The target was an M48 family metallopeptidase from Bacillota.

Target sequence: MDKSTEKTVYSPGGCEFALIRSKRRTAAIYIRPGGRVEVRAPLGMARRDIDRFVDQKAGWIAKHAAASAAAAAQRQAFRVEPGRRFLWLGVEYPAVYRPGCPAAGFDGGRFLLPSACGARNLPAMVQLYRDMAAAFIAGRVEIYAARMGLRPRSVRVTGARTRWGSCSGKNGLCFSWRLALTPPFCVDYVVVHELCHIKEHNHSPSFWRQVEEVLPDYPSRRDELKRYGRLLARQNWEDGRADI

Starting minibinder: MMEEYKKLVREKIEEVLKENPGLSKDQVKQKVHVKMVAYQDPDLALSKEEEKELFKKFVKEAEELL

Co-folded model of the target and the binder:
Amino acid sequence: MDKSTEKTVYSPGGCEFALIRSKRRTAAIYIRPGGRVEVRAPLGMARRDIDRFVDQKAGWIAKHAAASAAAAAQRQAFRVEPGRRFLWLGVEYPAVYRPGCPAAGFDGGRFLLPSACGARNLPAMVQLYRDMAAAFIAGRVEIYAARMGLRPRSVRVTGARTRWGSCSGKNGLCFSWRLALTPPFCVDYVVVHELCHIKEHNHSPSFWRQVEEVLPDYPSRRDELKRYGRLLARQNWEDGRADI
Amino acid sequence: MMEEYKKLVREKIEEVLKENPGLSKDQVKQKVHVKMVAYQDPDLALSKEEEKELFKKFVKEAEELL
Repeated sequence: MDKSTEKTVYSPGGCEFALIRSKRRTAAIYIRPGGRVEVRAPLGMARRDIDRFVDQKAGWIAKHAAASAAAAAQRQAFRVEPGRRFLWLGVEYPAVYRPGCPAAGFDGGRFLLPSACGARNLPAMVQLYRDMAAAFIAGRVEIYAARMGLRPRSVRVTGARTRWGSCSGKNGLCFSWRLALTPPFCVDYVVVHELCHIKEHNHSPSFWRQVEEVLPDYPSRRDELKRYGRLLARQNWEDGRADI
Repeated sequence: MMEEYKKLVREKIEEVLKENPGLSKDQVKQKVHVKMVAYQDPDLALSKEEEKELFKKFVKEAEELL
């Protein structure tokens, strides 16, 4: 696709954006990583109409572009080293250096890191999180599966970045280890959600009634989980590492 | 109840030792603690401080298993 039609421009109200004209019906505003504003517009849409559209959304654009830029800066600055704080079950704990052990640890109040300089700490922390998440999530699944009269075929933890959990057609449950960084309140929602997929493989009203029967407050849990999703998007756990 | 918590701690210690031979004492305690939190009754909320103190107490009382 030829990108020669992309231009960085300013609206009369002072909003900077990349204007991209293409074959489409309507104009749309996108906030790209780092806070870059992109407007995609129909080939025939008048520039004054594009500018009016942008200026009418100026407050929304400024807010979301600033948030995106801040998140990108935080990802770039993210380090796994002594003196930093890291989440477990919705609580931040300090991390300290522990010499003489190649693995990361957690003693109930602090993370214990194998390196003072940070070079090997990230993969060690990811392995610790995978181990702790696997044990925690398995326990939550066992409790709720028993209460719901369900039997998943298997429970696994993965490095998934784009979803918290899934249920296969053969009732195997998978959960991102990142889920265990959120409060048990949120973990339980995802666990119940995936267990309900054993009975209902879509998100019909019947599915949501089943979730509500177990967790009447599930909308508040889902909202809190969205908040953690945005918070965790500011952390770079994938630098130089391939997850399976 | 504290008696149920005490019993569960001992069960999880034995379980972790069986599943993970050769782990250090600290590694065993770490895994047991995660399991204790995971198996809390979702309808009964212990504060973070209460849970930590109970775990510390009953792991110490079961130290002969380690």

Every structure and binding outcome here came from a model, and none was measured.

## Round 1

We began with V34→I + Y39→R + K52→E, two substitutions in the binder's second helix and one in its third. The starting design had no reliable pose, so these residues had no known partners. Predicted binding to the target under the three substitutions was impaired. The variant had no reliable pose either, and no single change could be blamed. The start remained our working design.

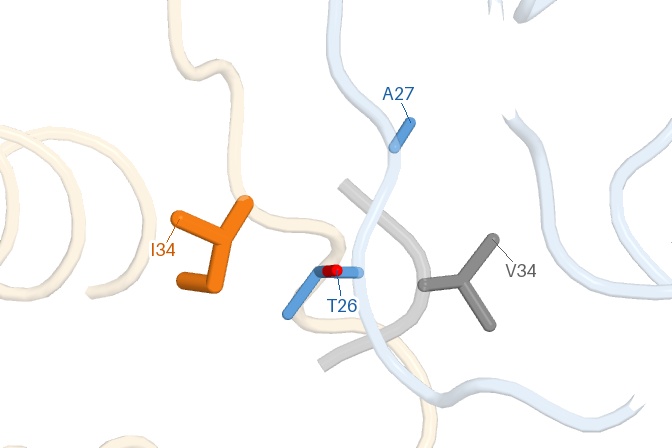
V34→I near target T26 and A27, with the old binder laid onto the new pose, the old side chain gray, the new one orange and target residues blue. Throughout, dashed lines are the polar contacts of just the one model drawn; some don't hold up in repeat predictions, and the text doesn't count them.

## Round 2

Next came Y39→W alone, a larger aromatic ring for a tyrosine with no established contacts. Our model estimated that it diminished binding. The binder's placement stayed uncertain, so contacts offered no explanation, and we kept tyrosine.

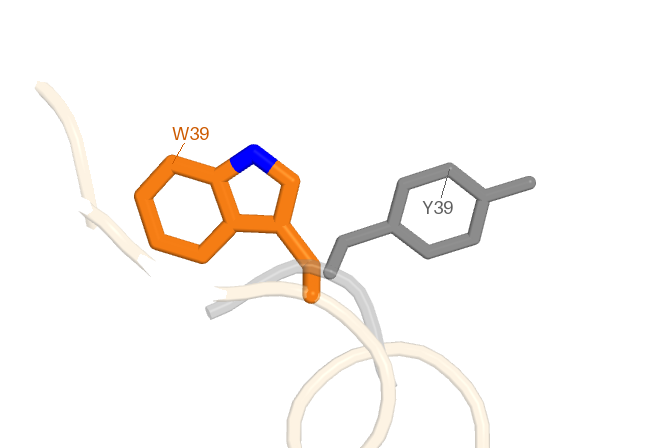
Y39→W, with the old binder laid onto the new pose and no target residue close enough to draw.

## Round 3

At the same unplaced tyrosine, we had Y39→P. This was predicted to weaken binding, and it was dropped. Proline lacks the backbone NH that a helix uses for hydrogen bonding and may have disturbed the second helix, though no trustworthy pose showed that.

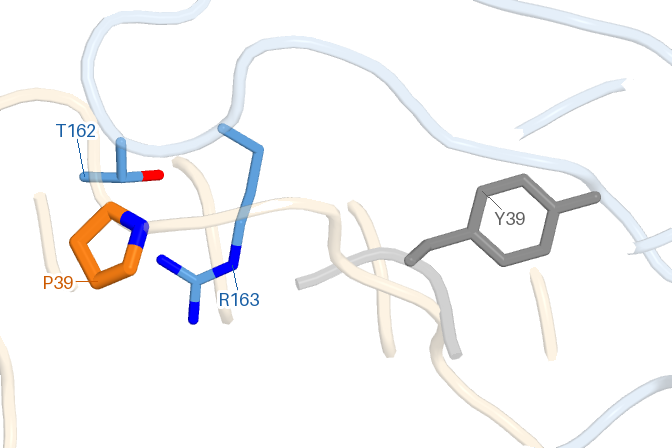
Y39→P near target T162 and R163, with the old binder laid onto the new pose.

## Round 4

K48→E reversed a charge in the third helix, where the lysine had no assignable partner. Were the binder to take it on, the expected result would be a loss of binding. We could not tell what the glutamate faced, and lysine stayed.

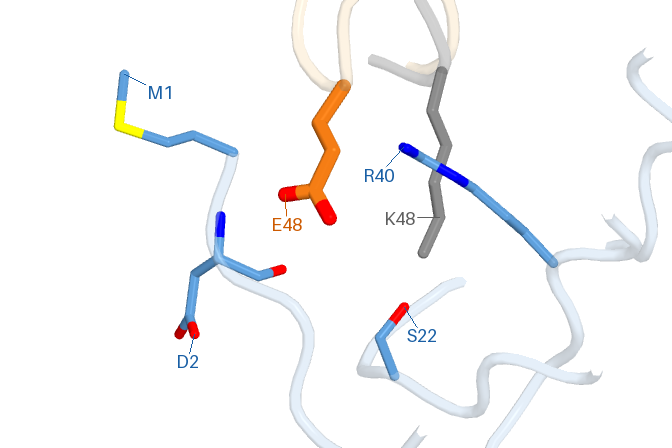
K48→E near target M1, D2, S22 and R40, with the old binder laid onto the new pose.

## Round 5

A38→V enlarged a small residue of the second helix, its contacts likewise unknown. When we put it into the binder, predicted affinity fell. Valine is bulkier than alanine and less suited to helices, but without a dependable pose either explanation was a guess. We kept alanine.

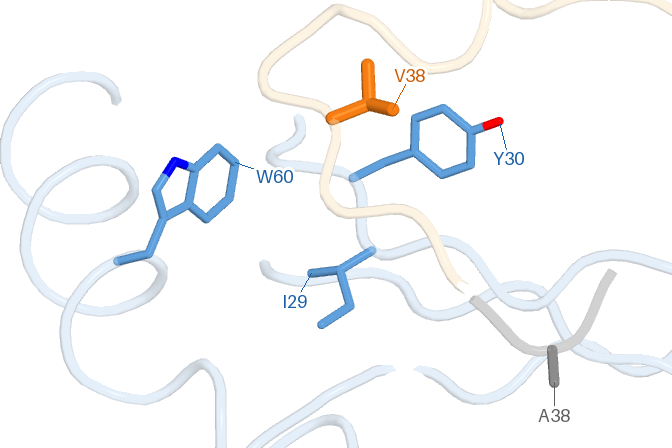
A38→V near target I29, Y30 and W60, with the old binder laid onto the new pose.

## Round 6

H33→N exchanged a ring in the second helix, with no known partner, for a smaller amide. Modelled binding under this substitution was impaired. Again there was no settled interface to interpret, and histidine stayed.

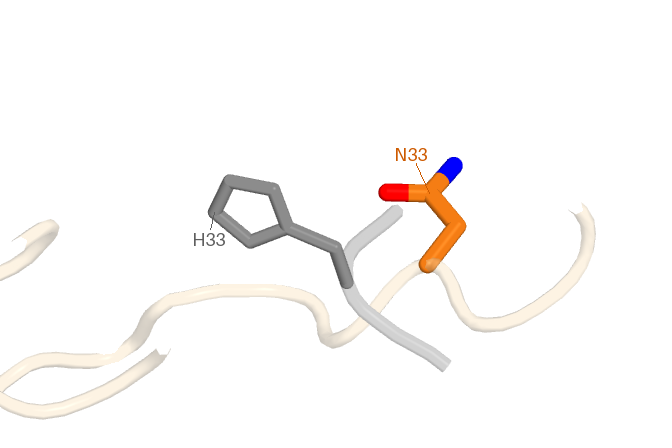
H33→N, with the old binder laid onto the new pose and no target residue within drawing range.

## Round 7

D43→Y took us to the loop between the second and third helices, replacing an acid of unknown contacts with an aromatic ring. Our model estimated that it reduced binding. The pose remained unresolved, as did the cause, and we set the variant aside.

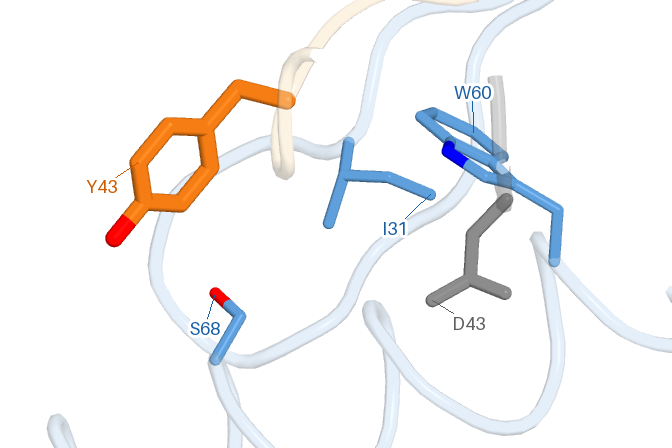
D43→Y near target I31, W60 and S68, with the old binder laid onto the new pose.

## Round 8

In the same loop, D41→M swapped another unplaced acid for a flexible, nonpolar chain. It weakened computed binding. No credible pose emerged to tell us why, so we retained the aspartate.

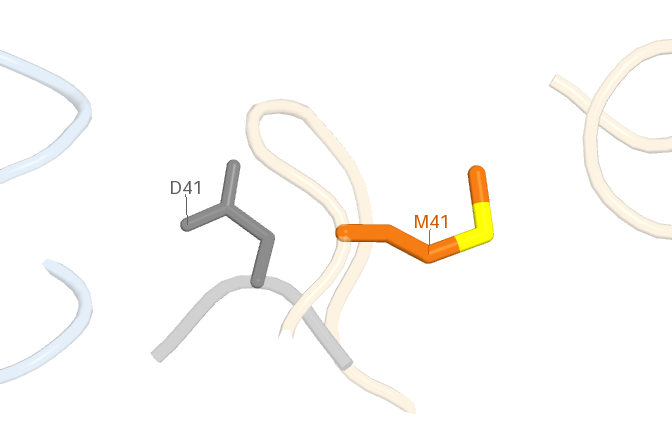
D41→M, with the old binder laid onto the new pose and no target residue near enough to show.

## Round 9

Q30→I + A38→Q + D43→E changed two residues in the second helix and lengthened a loop acid, none with established partners. Adopting the set would, by prediction, mean a loss of binding. We could neither place this variant nor separate its three effects, and the start was still the working design.

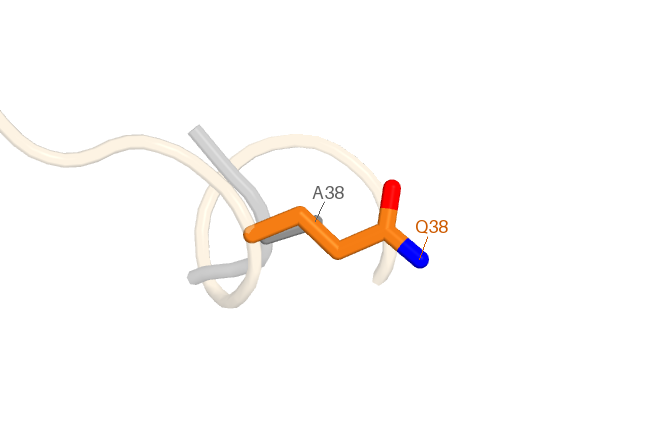
A38→Q, with the old binder laid onto the new pose and no target residue close enough to draw.

## Round 10

R10→K exchanged one positive side chain for another in the first helix, where the arginine had no defined contacts. With lysine in the binder, predicted affinity rose, and this became the working design.

The model now gave us a pose we could read, yet binder K10 made no lasting contact with the target. Any benefit was presumably indirect, perhaps through the way the binder's own helices sat together.

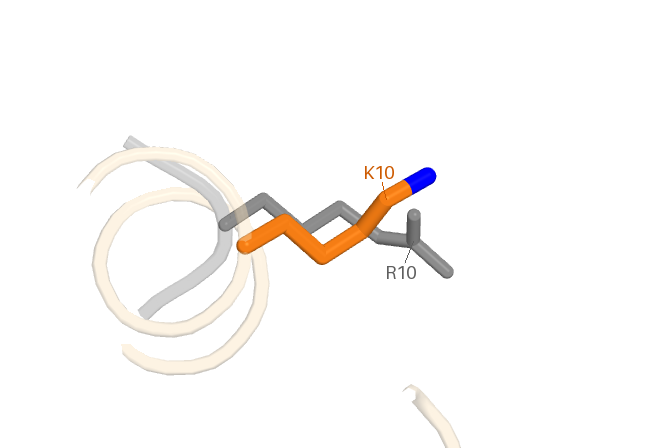
R10→K, with no target residue close enough to draw.

## Round 11

Now we had K48→L, in the third helix, where the lysine rested against target V91. Predicted binding under this substitution was greatly improved, and we carried it forward.

The leucine kept target V91 and added L89 and P184. Those neighbors are all nonpolar, so they probably suited a greasy side chain better than a charged one, which also fitted the earlier result with glutamate. Contacts changed farther away, too. Binder D26 met target L112, binder K29 met target D107, and binder H33 gained a hydrogen bond to target W88, while binder V34 lost touch with W88.

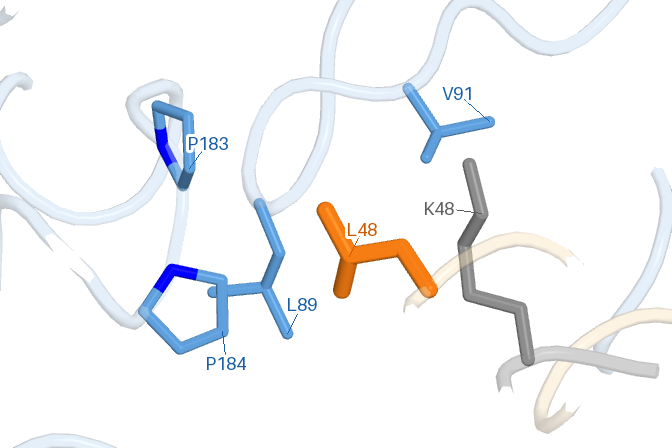
K48→L with target L89, V91, P183 and P184.

## Round 12

Q30→M + Y39→H + E51→Q came together. Binder Q30 had hydrogen-bonded to the backbone of target F106 and leaned on M132. Binder Y39 had lain against target G139 and E142, with a hydrogen bond to the latter. Binder E51, in the third helix, had no persistent partner. Our model estimated that the combination diminished binding, so the working design stood.

The methionine packed against target F106, L128 and M132 but lost the hydrogen bond. The histidine only grazed target E142 and I143, and the new glutamine found no steady partner. Binder L48 also left target L89, and binder K52 left target Y93. Losing two hydrogen bonds may have outweighed the added nonpolar contact, although no substitution was isolated.

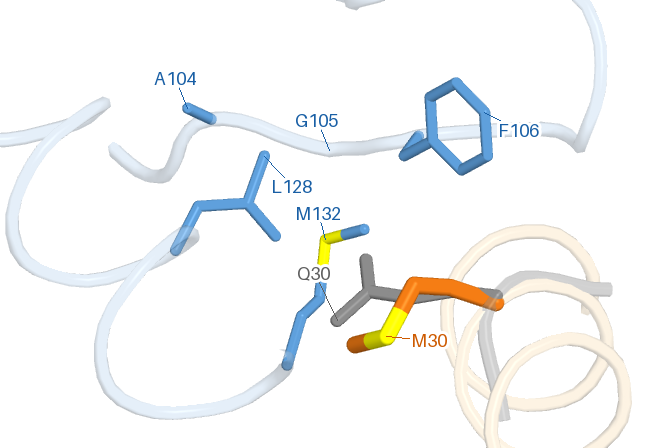
Q30→M with target A104, G105, F106, L128 and M132.

## Round 13

D43→Y returned, this time in a working design where that loop aspartate formed a salt bridge with target R147. The substitution sharply weakened predicted binding, and we discarded it.

The model could no longer place the binder with confidence. Tyrosine has no negative charge to offer the arginine, so the likely cost was that bridge, perhaps compounded by the ring's bulk.

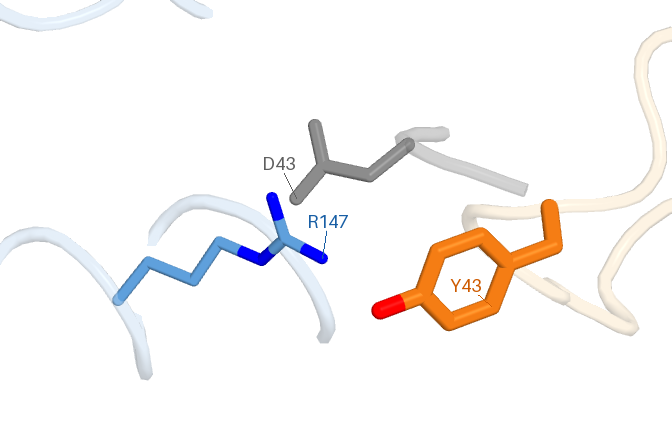
D43→Y beside target R147, with the variant laid onto the earlier design's pose.

## Round 14

V16→I added one carbon to a residue of the first helix that had no steady contact with the target. Were the binder to take it on, we would expect essentially no change in binding. The isoleucine also stayed clear of the target, which probably explained why so mild a change mattered little. We kept valine.

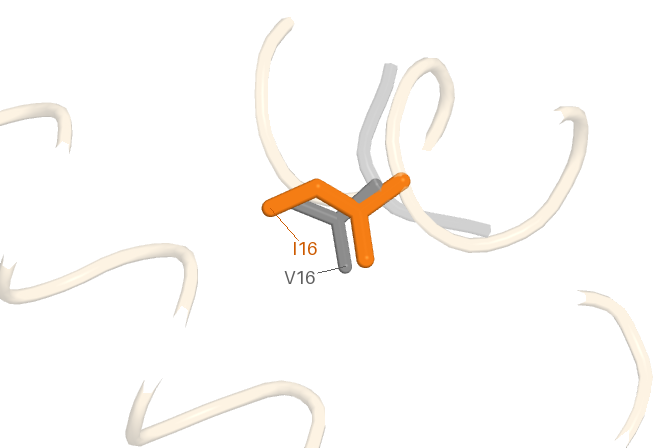
V16→I, with no target residue within drawing range.

## Round 15

P42→Q altered the loop where the binder's proline nestled against target I143, Y144 and R147. When we put glutamine there, predicted affinity fell steeply, and proline stayed.

The glutamine packed only on target R140. Next door, binder D43 lost its salt bridge to target R147, while binder D26 and L48 parted from target L112 and L89, respectively. Proline probably did two jobs, supplying a compact nonpolar surface and stiffening the loop so that the neighboring acid met its partner.

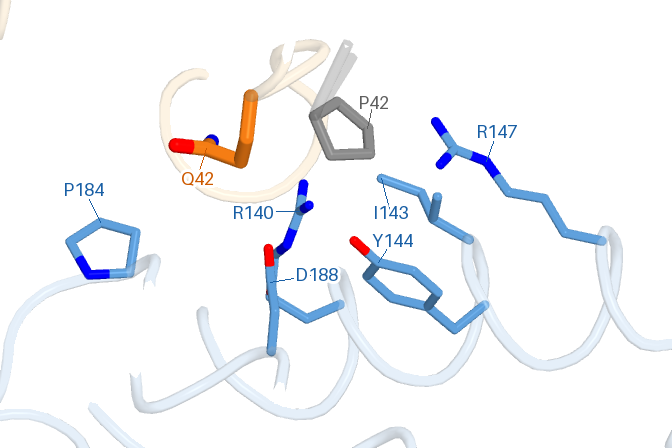
P42→Q with target R140, I143, Y144, R147, P184 and D188.

## Round 16

A38→F put a large ring in the second helix, where alanine had touched target F136 and made a backbone hydrogen bond to R140. Modelled binding under this substitution was severely impaired, and it was not kept.

No reliable pose survived. With the binder's backbone so close to the target helix, there was probably room for little more than a methyl group. The earlier valine and glutamine variants were consistent with that, though neither had a dependable pose and glutamine came with other changes.

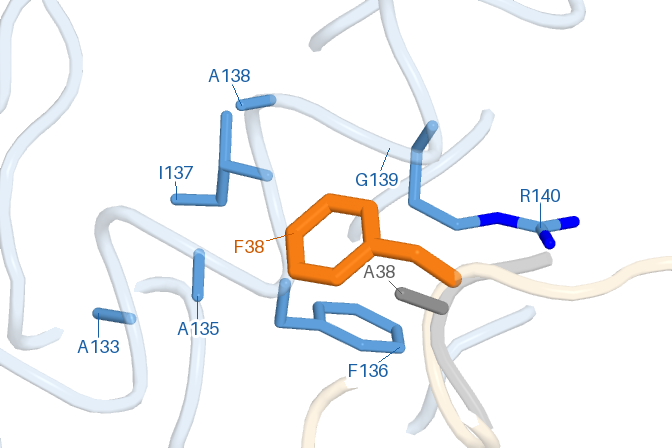
A38→F with target A133 and A135 through R140, the variant laid onto the earlier design's pose.

## Round 17

E51→Q + K57→E + E64→K rearranged charges along the third helix, at three positions without steady target contacts. Our model estimated that together they boosted binding, and we kept all three.

Binder Q51 just brushed target P184, while binder E57 and K64 had no lasting partners. Along that helix, L48 traded target L89 for G90, K52 traded target Y93 for V91, and F55 traded target G108 for Y93. The altered charges may have let the helix settle differently, but the contacts did not clearly explain the gain. No single substitution earned the credit, and E51→Q had also appeared in the weaker combination of round 12.

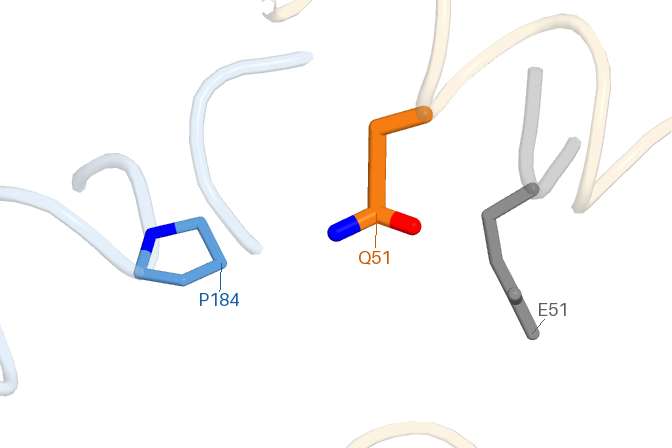
E51→Q beside target P184.

## The overall design

The best design carried R10→K + K48→L + E51→Q + K57→E + E64→K. It had a confidently modelled interface and was predicted to bind far better than the start.

Final sequence: MMEEYKKLVKEKIEEVLKENPGLSKDQVKQKVHVKMVAYQDPDLALSLEEQKELFKEFVKEAEKLL

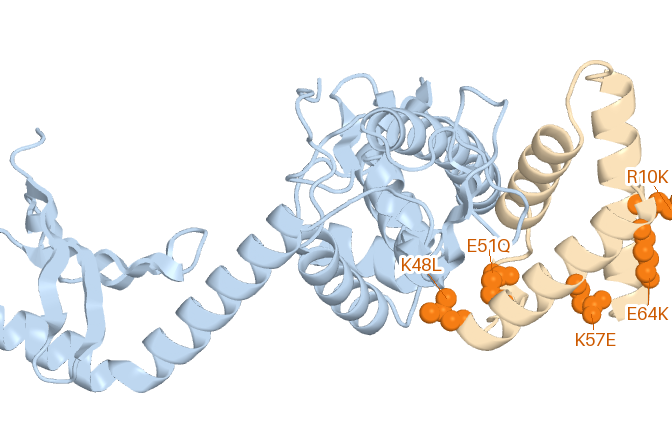
The final complex, with the target pale blue, the binder pale orange and side chains that differ from the start as orange spheres.

So what did this target want? The predictions favored a second helix with nonpolar V34 and V37 against target F136, and a small residue at position 38. Binder Q30, H33 and Y39 supplied hydrogen bonds to target F106, W88 and E142, respectively, and binder D26 paired with target R98. The evidence for individual side chains here was thinner, since their replacements came in groups or without a pose, and D26 and V37 were never varied.

In the loop, the predictions favored a rigid proline at 42 against target I143 and Y144, flanked by aspartates at 41 and 43 that both bridged to target R147. In the third helix, they favored nonpolar leucine at 48, near target G90 and P183, while the untested F55, F58 and V59 covered target Y93 and G108. They counselled against bulk at binder position 38, a flexible polar residue at 42, an uncharged ring at 43 and a charge at 48.